# Substitutions in a minibinder against TolA

The target is the cell envelope biogenesis protein TolA from Comamonadaceae.

Target sequence: MKKHLLWVALAGSLFATTGANAMTKDEYNVAKEKISADYKVAKAKCDTLKDNAKDVCEKEAKGTENVAKAQLEQNYKPSDSHAKKVAEAKAEMAYEVAKEKCDDMNGNAKDACEQQAKAQHEAAKVELKRMKG

Starting binder: SLSEEEERELRRLFQEDPEEFMRFFERRGGAGGAALARNFEDFKQFFDDDEDEFLFRVFLRNFKRLLSQ

The two are predicted to dock like this:
């Protein structure tokens, strides 16, 4: 199943690398600056939204930046530790976005939404500890 | 709780038959199982195809917790 276009497009743009198999320090620094600039643009677009939609948008923007940073470290210096940090950033983003979406709900529905997001995150954290890195 | 045979079947379904994977949870866990499966589908969207083993372990942990309640 394909990932949603937002995720695939951003993550994929950082993989256009050389056949020499290593990203140069200059390429790394340019990519790092681009990630920061992309975050600022994404966050600024959230200002056109209100209330919960704005909060969700901001969590998505921040999570996307964090995943991109972790992915860049893995692309620059591949290792089990960097690969694990990518998975950690993805799990953290998933939790923050899911939790924020619960704020559109009230009462028992909101409580159930939050407990489900928390349980998913706790399970992810346990399984992350089992990964090499 | 969940038998070893059921875990093996779930692992197979996770990889090979997503629709039957979902139906298993409705049969075994009822409304709670269906809700868990939908929550997991949202979670899965943040990950790539090469992360399937991690994703399955996360799901299985949550499902075992549900069944133990």
């Amino acid at each position: 199943m394909k990932k949603h276009l937002l995720w695939v497009a951003l993550a994929g743009s950082l993989f256009a690398t050389t056949g020499a198999n290593a990203m140069t320090k200059d390429e790394y620094n340019v990519a790092k600056e681009k990630i920061s600039a992309d975050y600022k643009v994404a966050k600024a677009k959230c200002d056109t939204l209100k209330d919960n939609a704005k909060d969700v948008c901001e969590k998505e923007a921040k999570g996307t930046e964090n995943v991109a940073k972790a992915q860049l470290e893995q692309n620059y210096k591949p290792s089990d530790s960097h690969a694990k940090k990518v998975a950690e950033a993805k799990a953290e983003m998933a939790y923050e976005v899911a939790k924020e979406k619960c704020d559109d709900m009230n009462g028992n529905a909101k409580d159930a939404c939050e407990q489900q997001a928390k349980a998913q995150h706790e399970a992810a954290k346990v399984e992350l500890k089992r990964m090499k890195g | 709780s969940l038998s070893e045979e059921e875990e093996r079947e779930l692992r197979r379904l996770f990889q090979e038959d997503p629709e039957e994977f979902m139906r298993f949870f409705e049969r075994r866990g009822g409304a709670g199982g269906a809700a868990l499966a939908r929550n997991f589908e949202d979670f899965k969207q943040f990950f790539d195809d090469d992360e399937d083993e991690f994703l399955f372990r996360v799901f299985l942990r949550n499902f075992k917790r549900l069944l133990s309640q």

All structures and effects on binding here are computed, not measured.

## Gln15→Glu, Asn62→Leu

The binder's Gln15 has no steady target contact, while Asn62, in helix 4, hydrogen-bonds to TolA's Gln120. Is this mutant a predicted gain, loss or neutral change for binding?

A large loss. Leu62 lies against TolA's Ala119, Gln120 and Ala123, but binder Asn39 loses its hydrogen bond to Gln120, and binder Phe43 leaves TolA's Ala91. Neither substitution can be singled out, and the starting design remains the running best.

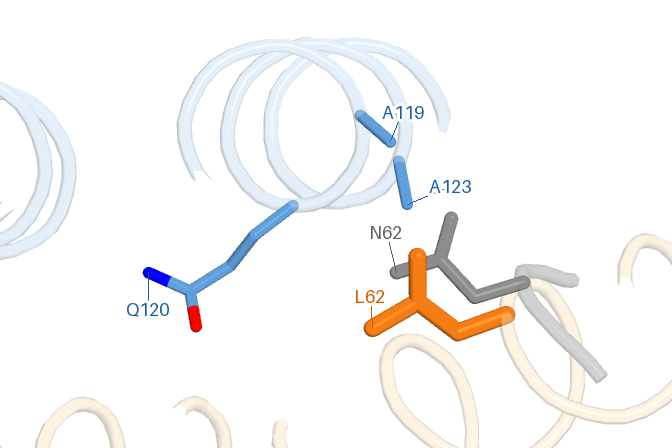
Asn62→Leu beside target Ala119, Gln120 and Ala123, with the old side chain gray, the new one orange and target residues blue. Dashes in these pictures mark polar contacts in a single prediction; only those that persist from model to model count as bonds in the text.

## Asp49→Glu, Lys64→Arg

Asp49, in a binder loop, grazes TolA's Lys3; Lys64 has no steady partner. Is predicted binding tighter or looser?

Much looser. Glu49 brushes TolA's Lys2, and binder Asn39 loses its hydrogen bond. Both substitutions conserve charge, and the contacts hardly explain so large a drop.

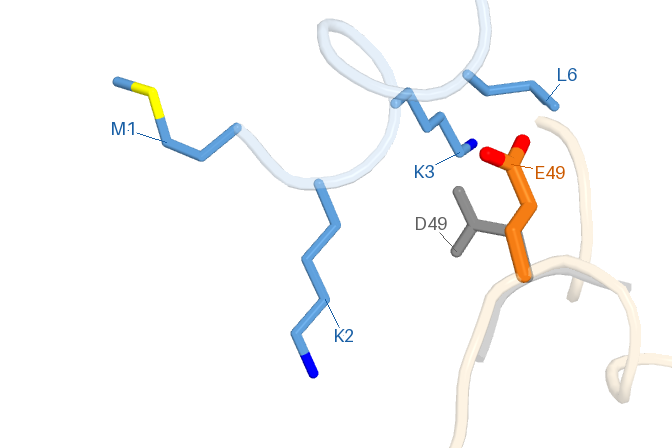
Asp49→Glu near target Lys2, Lys3 and Leu6.

## Glu51→Arg, Arg57→Gln

The binder's Glu51 and Arg57 form salt bridges with TolA's Lys90 and Glu127, respectively. Does the mutant gain or lose predicted affinity against the running best?

It loses heavily, and no reliable pose emerges. Placing a positive charge beside Lys90 while removing one beside Glu127 probably spoils both pairings.

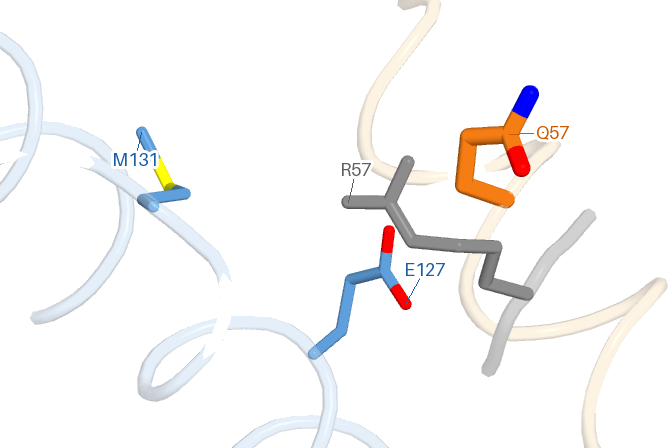
Arg57→Gln near target Glu127 and Met131.

## Phe40→His, Arg57→Tyr

Phe40, in helix 3, skims TolA's Gln120, and Arg57 pairs with TolA's Glu127. Which way does predicted affinity move?

Sharply downward, leaving the pose uncertain. Tyrosine cannot replace arginine's charge, although His40 may also contribute.

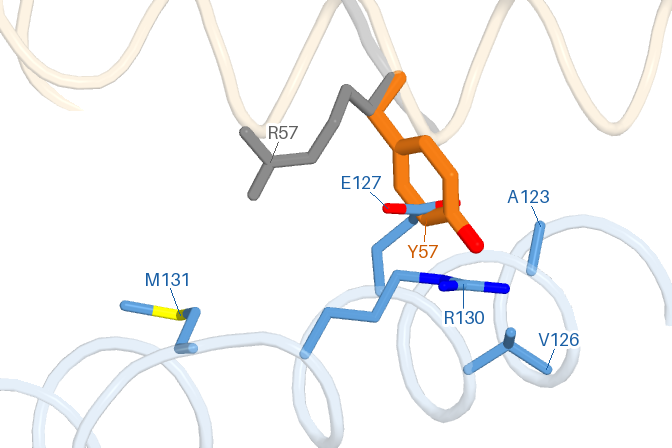
Arg57→Tyr, overlaid on the earlier pose, near target Glu127 and Arg130.

## Phe46→Gln, Phe47→Val, Val58→Ile, Arg65→Ile

Phe46 covers TolA's Met93, Ala94 and Val97. Phe47 rests on the target's Lys90 and Ala91, and its backbone hydrogen-bonds to Lys3. Val58 meets TolA's Ala123, Ala124 and Glu127, while Arg65 grazes Ala119. Gain, loss or neutral for modelled binding?

A large loss, with no dependable placement. Removing both aromatic rings plausibly strips away much of the nonpolar surface that fits against TolA.

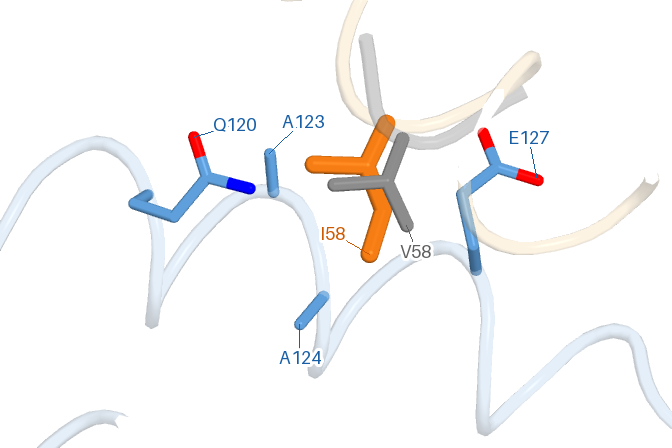
Val58→Ile, overlaid on the earlier pose, near target Ala123, Ala124 and Glu127.

## Phe40→His, Phe43→Leu

Phe40 is peripheral, whereas Phe43 spans TolA's Ala91, Ala94, Gln120 and Ala124. Should we expect tighter or looser binding?

Far looser. The binder shifts, bringing Leu43 against TolA's Gln71, Leu72 and Asn75, with His40 just reaching Asn75. Small alanines leave room for a broad ring, and leucine may fill that space poorly.

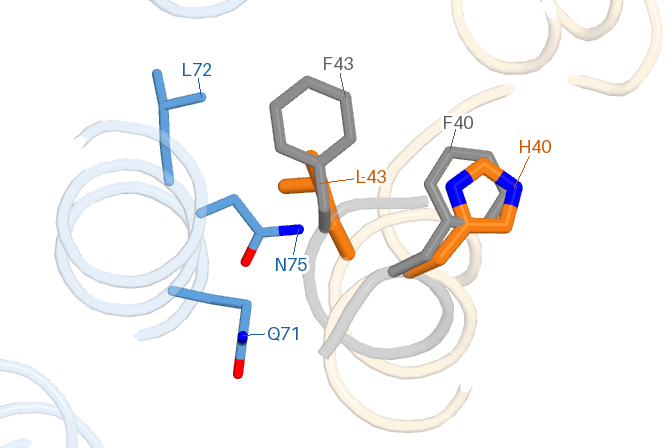
Phe43→Leu and Phe40→His near target Gln71, Leu72 and Asn75, with the old binder overlaid on the new pose.

## Phe43→Met, Phe47→Gln, Asp48→Tyr, Arg61→Asp

Both phenylalanines touch TolA's Ala91, and Asp48 pairs with its Lys90. Arg61 lies along the target's Ala123 and Val126 and forms a salt bridge with Glu127, close to Arg130. Is affinity predicted to rise or fall?

It falls steeply, and the binder has no convincing pose. Lost aromatic packing, lost charge pairs and an acid near Glu127 could all contribute.

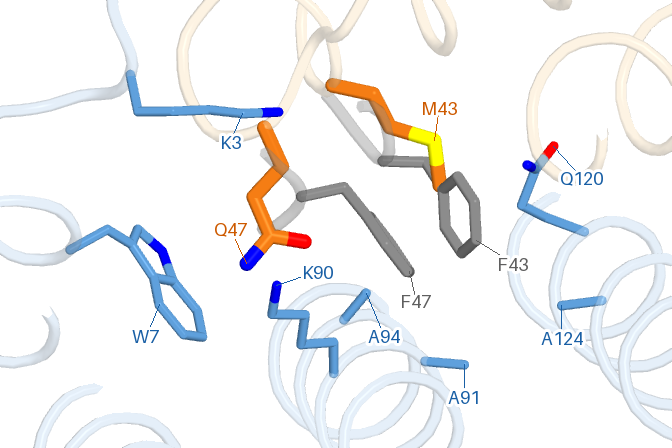
Phe43→Met and Phe47→Gln, overlaid on the earlier pose, near target Lys90, Ala91 and Ala94.

## Phe46→Tyr, Asn62→Leu

Phe46 contacts TolA's Met93, Ala94 and Val97; Asn62 hydrogen-bonds to its Gln120. In which direction does computed affinity go?

Upward, making this mutant the running best. Tyr46 keeps target Met93 and Ala94 but not Val97. Leu62 settles against TolA's Ala119, Gln120 and Ala123, a plausible home for a nonpolar side chain. Yet Leu62 made those contacts alongside Glu15 too, and binder Asn39 and Phe43 give up the same interactions as they did then. The accompanying substitution evidently matters, though the contacts do not show why.

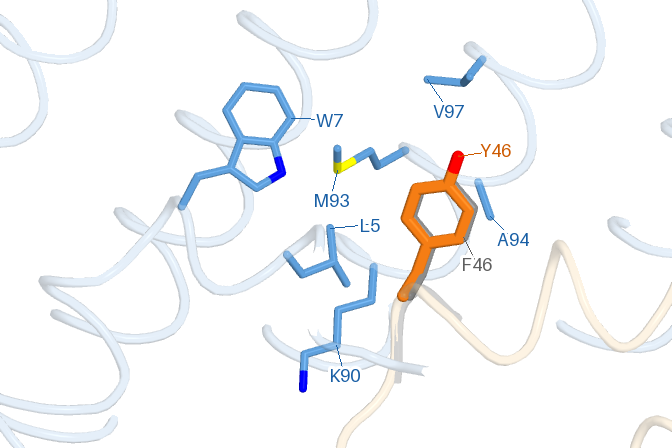
Phe46→Tyr near target Met93, Ala94 and Val97.

## Phe54→Tyr, Arg57→Gln

In helix 4, Phe54 sits against TolA's Ala124, Glu127 and Leu128. Arg57 now lies along Glu127, near the target's Arg130. Is the prediction a gain, a loss or no change?

A large loss, without a trustworthy pose. The added hydroxyl may suit a largely nonpolar patch badly, but Gln57 has appeared in a large loss before.

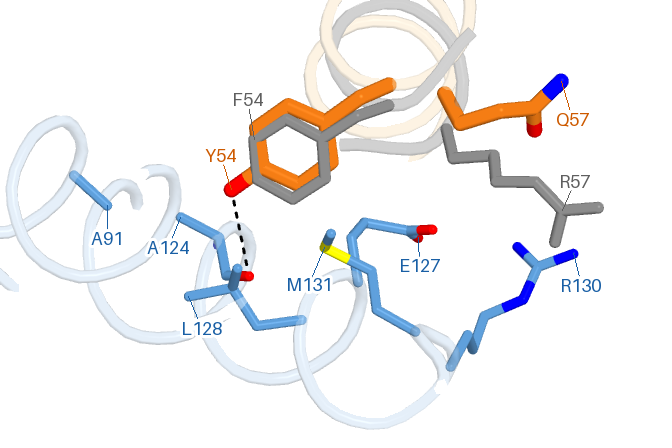
Phe54→Tyr and Arg57→Gln near target Ala124, Glu127 and Leu128.

## Phe43→Asn, Gln45→Phe, Phe47→His, Phe54→Tyr

Phe43 touches TolA's Ala94, Gln120 and Ala124; Gln45 touches His4; Phe47 touches Lys90 and Ala91; and Phe54 touches Ala124, Glu127 and Leu128. Tighter or looser in the model?

Much looser, with the binder's position unresolved. Each replaced phenylalanine becomes more polar, and burying polar groups against alanines is likely costly.

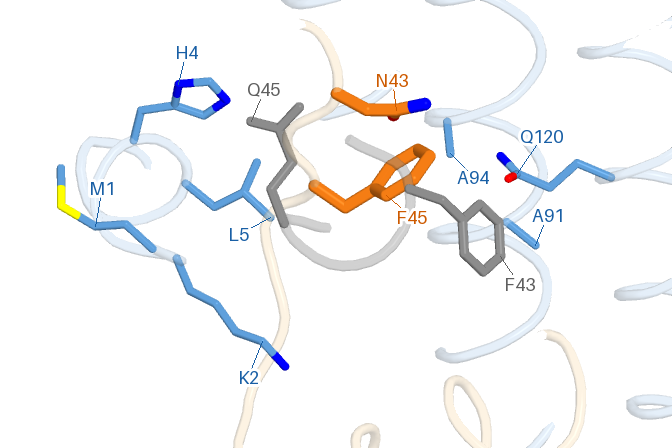
Phe43→Asn and Gln45→Phe, overlaid on the earlier pose, near target His4, Ala94 and Gln120.

## Phe40→Ile, Arg65→Gln

Phe40 only brushes TolA's Gln120, and Arg65 now has no steady target contact. Does this mutant gain or lose expected affinity?

It gains, and becomes the running best. Ile40 still skims Gln120, Gln65 finds no partner, and binder Phe43 loses touch with TolA's Ala124. These contacts do not account for the improvement.

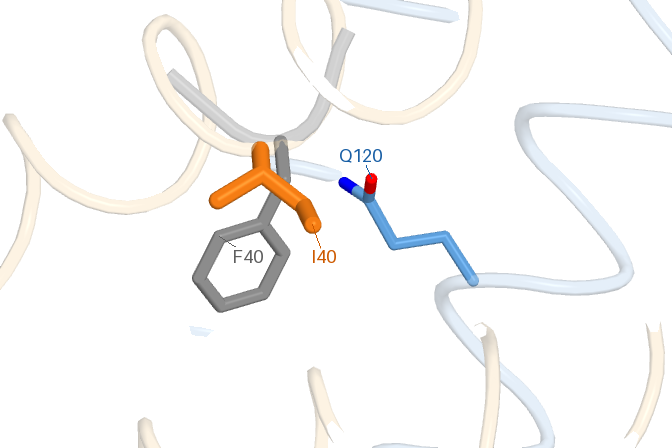
Phe40→Ile beside target Gln120.

## Arg57→Ala, Arg61→Val

Both arginines sit by TolA's Glu127 and near its Arg130. Arg61 supplies a salt bridge and also reaches target Ala123 and Val126. Where does predicted affinity head?

Far downward. Ala57 and Val61 still touch Glu127, and Val61 keeps Ala123, but the salt bridge and the Val126 contact are gone. Any relief from repulsion by Arg130 seems too small to compensate.

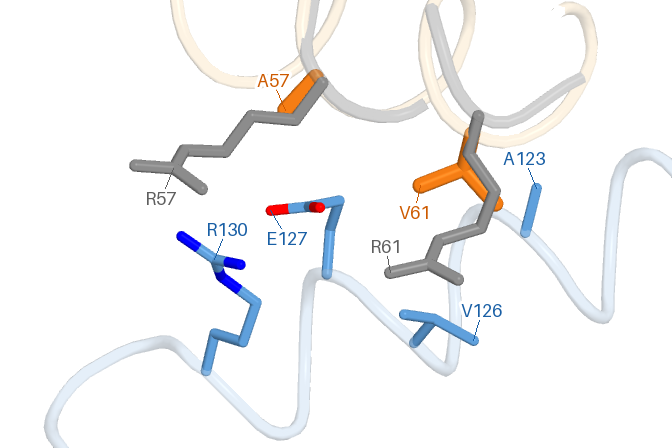
Arg61→Val and Arg57→Ala near target Ala123, Val126, Glu127 and Arg130.

## Ile40→Thr, Glu41→Tyr, Arg57→Met, Arg61→Asn

Ile40 grazes TolA's Gln120, Glu41 has no steady partner, and the arginines flank TolA's Glu127. Would you label the predicted effect gain, loss or neutral?

Loss, and a large one. Thr40 hydrogen-bonds to Gln120, and Tyr41 makes no lasting contact. Met57 leans on Glu127 while Asn61 hydrogen-bonds to it, suggesting that neutral contacts are a poor replacement for positive charge here.

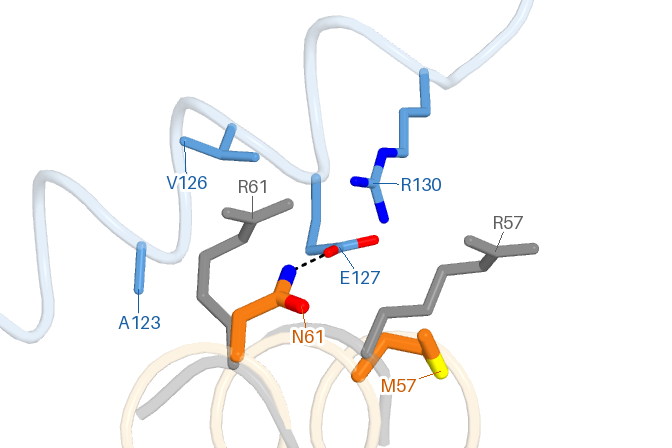
Arg61→Asn and Arg57→Met near target Glu127 and Arg130.

## Phe43→Ile, Glu51→Trp

Phe43 rests on TolA's Ala94 and Gln120, while Glu51 pairs with its Lys90. Is modelled binding tighter or looser?

Looser by a wide margin. Ile43 keeps only Ala94, and Trp51 lies on TolA's Ala87. Binder Asp48 also loses its salt bridge to Lys90, and binder Phe47 leaves TolA's Ala91. Binder Asn39 regains its hydrogen bond to Gln120, apparently too little to offset the lost packing and charge pairs.

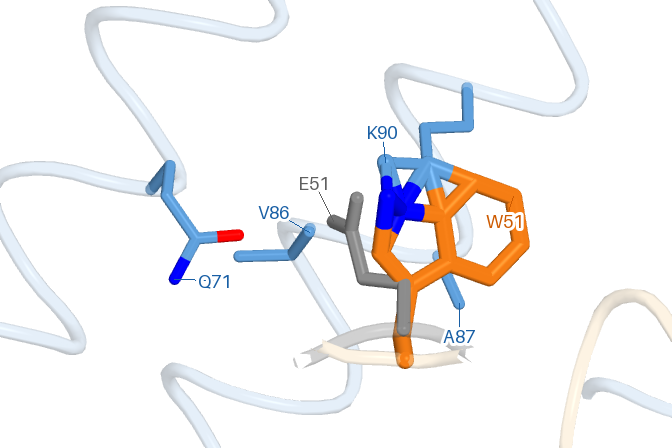
Glu51→Trp near target Ala87 and Lys90, with the old binder overlaid on the new pose.

## Phe47→Tyr, Leu62→His

Phe47 lies on TolA's Lys90 and Ala91, and Leu62 on its Gln120 and Ala123. Is predicted affinity gained or lost relative to the running best?

Much of it is lost, and the pose moves. Tyr47 keeps Lys90 and hydrogen-bonds to Ala91's backbone. His62 hydrogen-bonds to TolA's Gln116 and touches Ala119 and Gln120, but leaves Ala123. The new polar bonds may come at the expense of a close nonpolar fit.

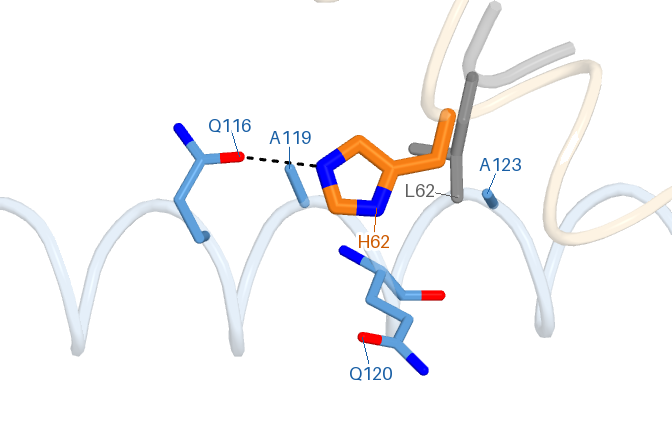
Leu62→His near target Gln116, Ala119, Gln120 and Ala123.

## Ile40→Trp, Phe43→Leu

Ile40 just reaches TolA's Gln120; Phe43 contacts both that residue and Ala94. Which way does expected affinity move?

Downward, though less steeply than in the other losses. Trp40 has no steady contact, and Leu43 retains only Gln120. As with isoleucine, the smaller side chain at 43 seems unable to span both target helices.

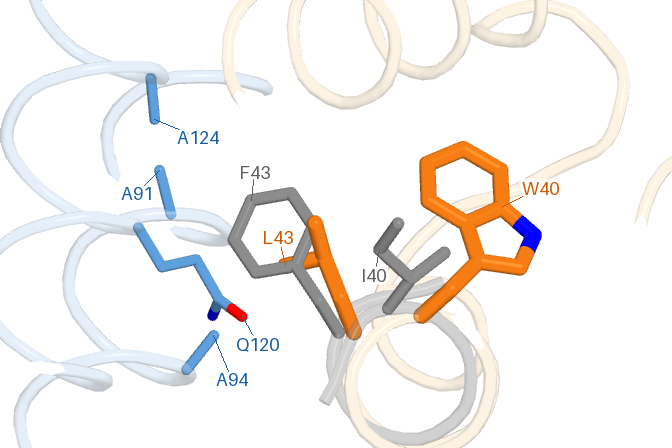
Phe43→Leu and Ile40→Trp near target Ala94 and Gln120.

## Ile40→Gly, Arg57→Tyr

Ile40 sits at the edge of TolA's Gln120, and Arg57 lies along its Glu127. Gain, loss or neutral, by prediction?

A large loss. The binder shifts, and neither new residue holds a target contact. Glycine may destabilize helix 3, while tyrosine again removes a charge that complements Glu127.

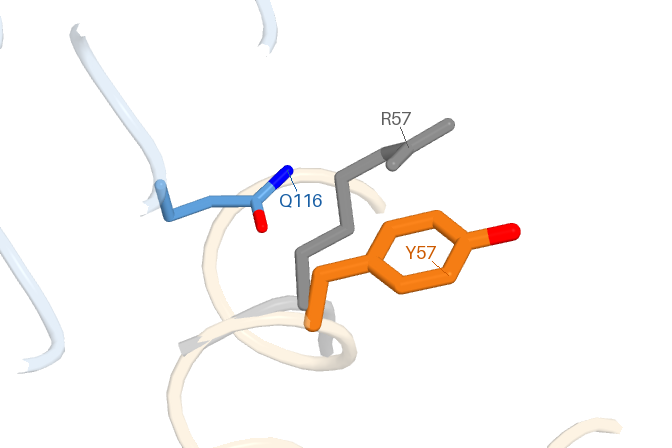
Arg57→Tyr with target Gln116, the old binder overlaid on the new pose.

## Phe25→Met, Lys44→Ala, Asp49→Glu, Asp52→Leu

These binder residues lie in helix 2, helix 3, the following loop and helix 4, respectively, and none steadily touches TolA. Is tighter or looser binding predicted?

Tighter, and the mutant becomes the running best. The pose shifts, with Glu49 and Leu52 both against TolA's Leu10. Binder Pro18 now meets target His4, and binder Phe43 recovers target Ala91. Met25 and Ala44 remain without partners.

Leucine suits a nonpolar neighbor better than aspartate does, so the Leu10 patch is a plausible source of the gain. No substitution is isolated, however, and Glu49 earlier appeared in a large loss.

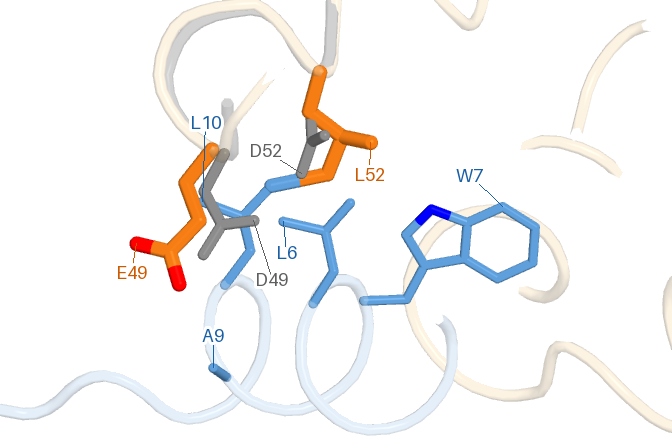
Asp49→Glu and Asp52→Leu near target Leu6, Trp7 and Leu10, with the old binder overlaid on the new pose.

## Ala31→Pro, Glu53→Asp

Ala31, in helix 3, and Glu53, in helix 4, have no steady target contacts. Does the mutant gain or lose computed affinity?

Neither; affinity is roughly conserved, and the running best stays. Both new residues remain off the interface, which may explain the tolerance, although binder Glu49 slips off TolA's Leu10.

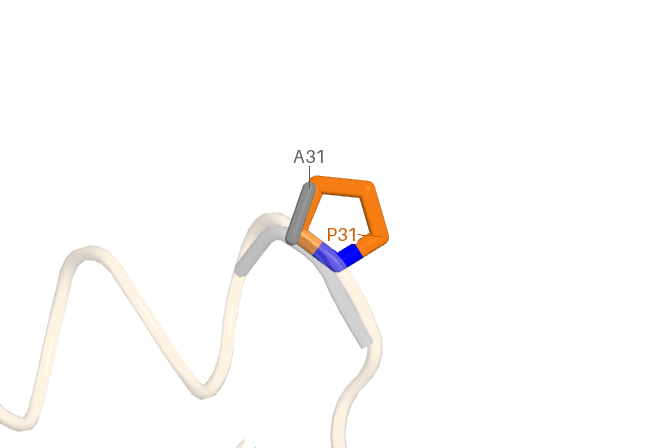
Ala31→Pro, with no target residue close enough to draw.

## The resulting binder

The best design overall carries Phe25→Met, Phe40→Ile, Lys44→Ala, Phe46→Tyr, Asp49→Glu, Asp52→Leu, Asn62→Leu and Arg65→Gln. Its interface is modelled with confidence, and it is predicted to bind far better than the starting design.

Final sequence: SLSEEEERELRRLFQEDPEEFMRFMERRGGAGGAALARNIEDFAQYFDEDELEFLFRVFLRLFKQLLSQ

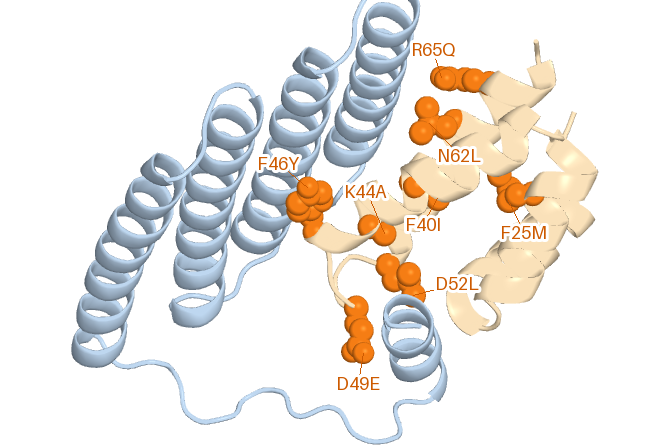
The whole final complex, with TolA pale blue, the binder pale orange and side chains that differ from the start as orange spheres.

## What TolA wants from a binder

Every mutant combines substitutions, so preferences at single positions are inferences.

The predictions favor a nonpolar core over TolA's alanine-rich helices. Binder Phe43 covers target Ala91, Ala94 and Gln120; Phe47 covers Lys90 and Ala91; and Phe54 covers Ala124, Glu127, Leu128 and Met131. Val58 and Leu62 flank TolA's Ala123, while an aromatic residue at 46, tyrosine in the best design, meets its Met93 and Ala94.

They also favor complementary charges around that core: binder Asp48 and Glu51 for TolA's Lys90, and binder Arg57 and Arg61 for its Glu127, despite the nearby Arg130. Additional packing on TolA's N-terminal helix, with binder Pro18 on His4 and Trp7 and binder Glu49 and Leu52 on Leu10, may help.

The predictions disfavor smaller or more polar replacements for Phe43, Phe47 and Phe54, neutralizing or reversing the paired charges, and trading nonpolar packing or salt bridges for new hydrogen bonds.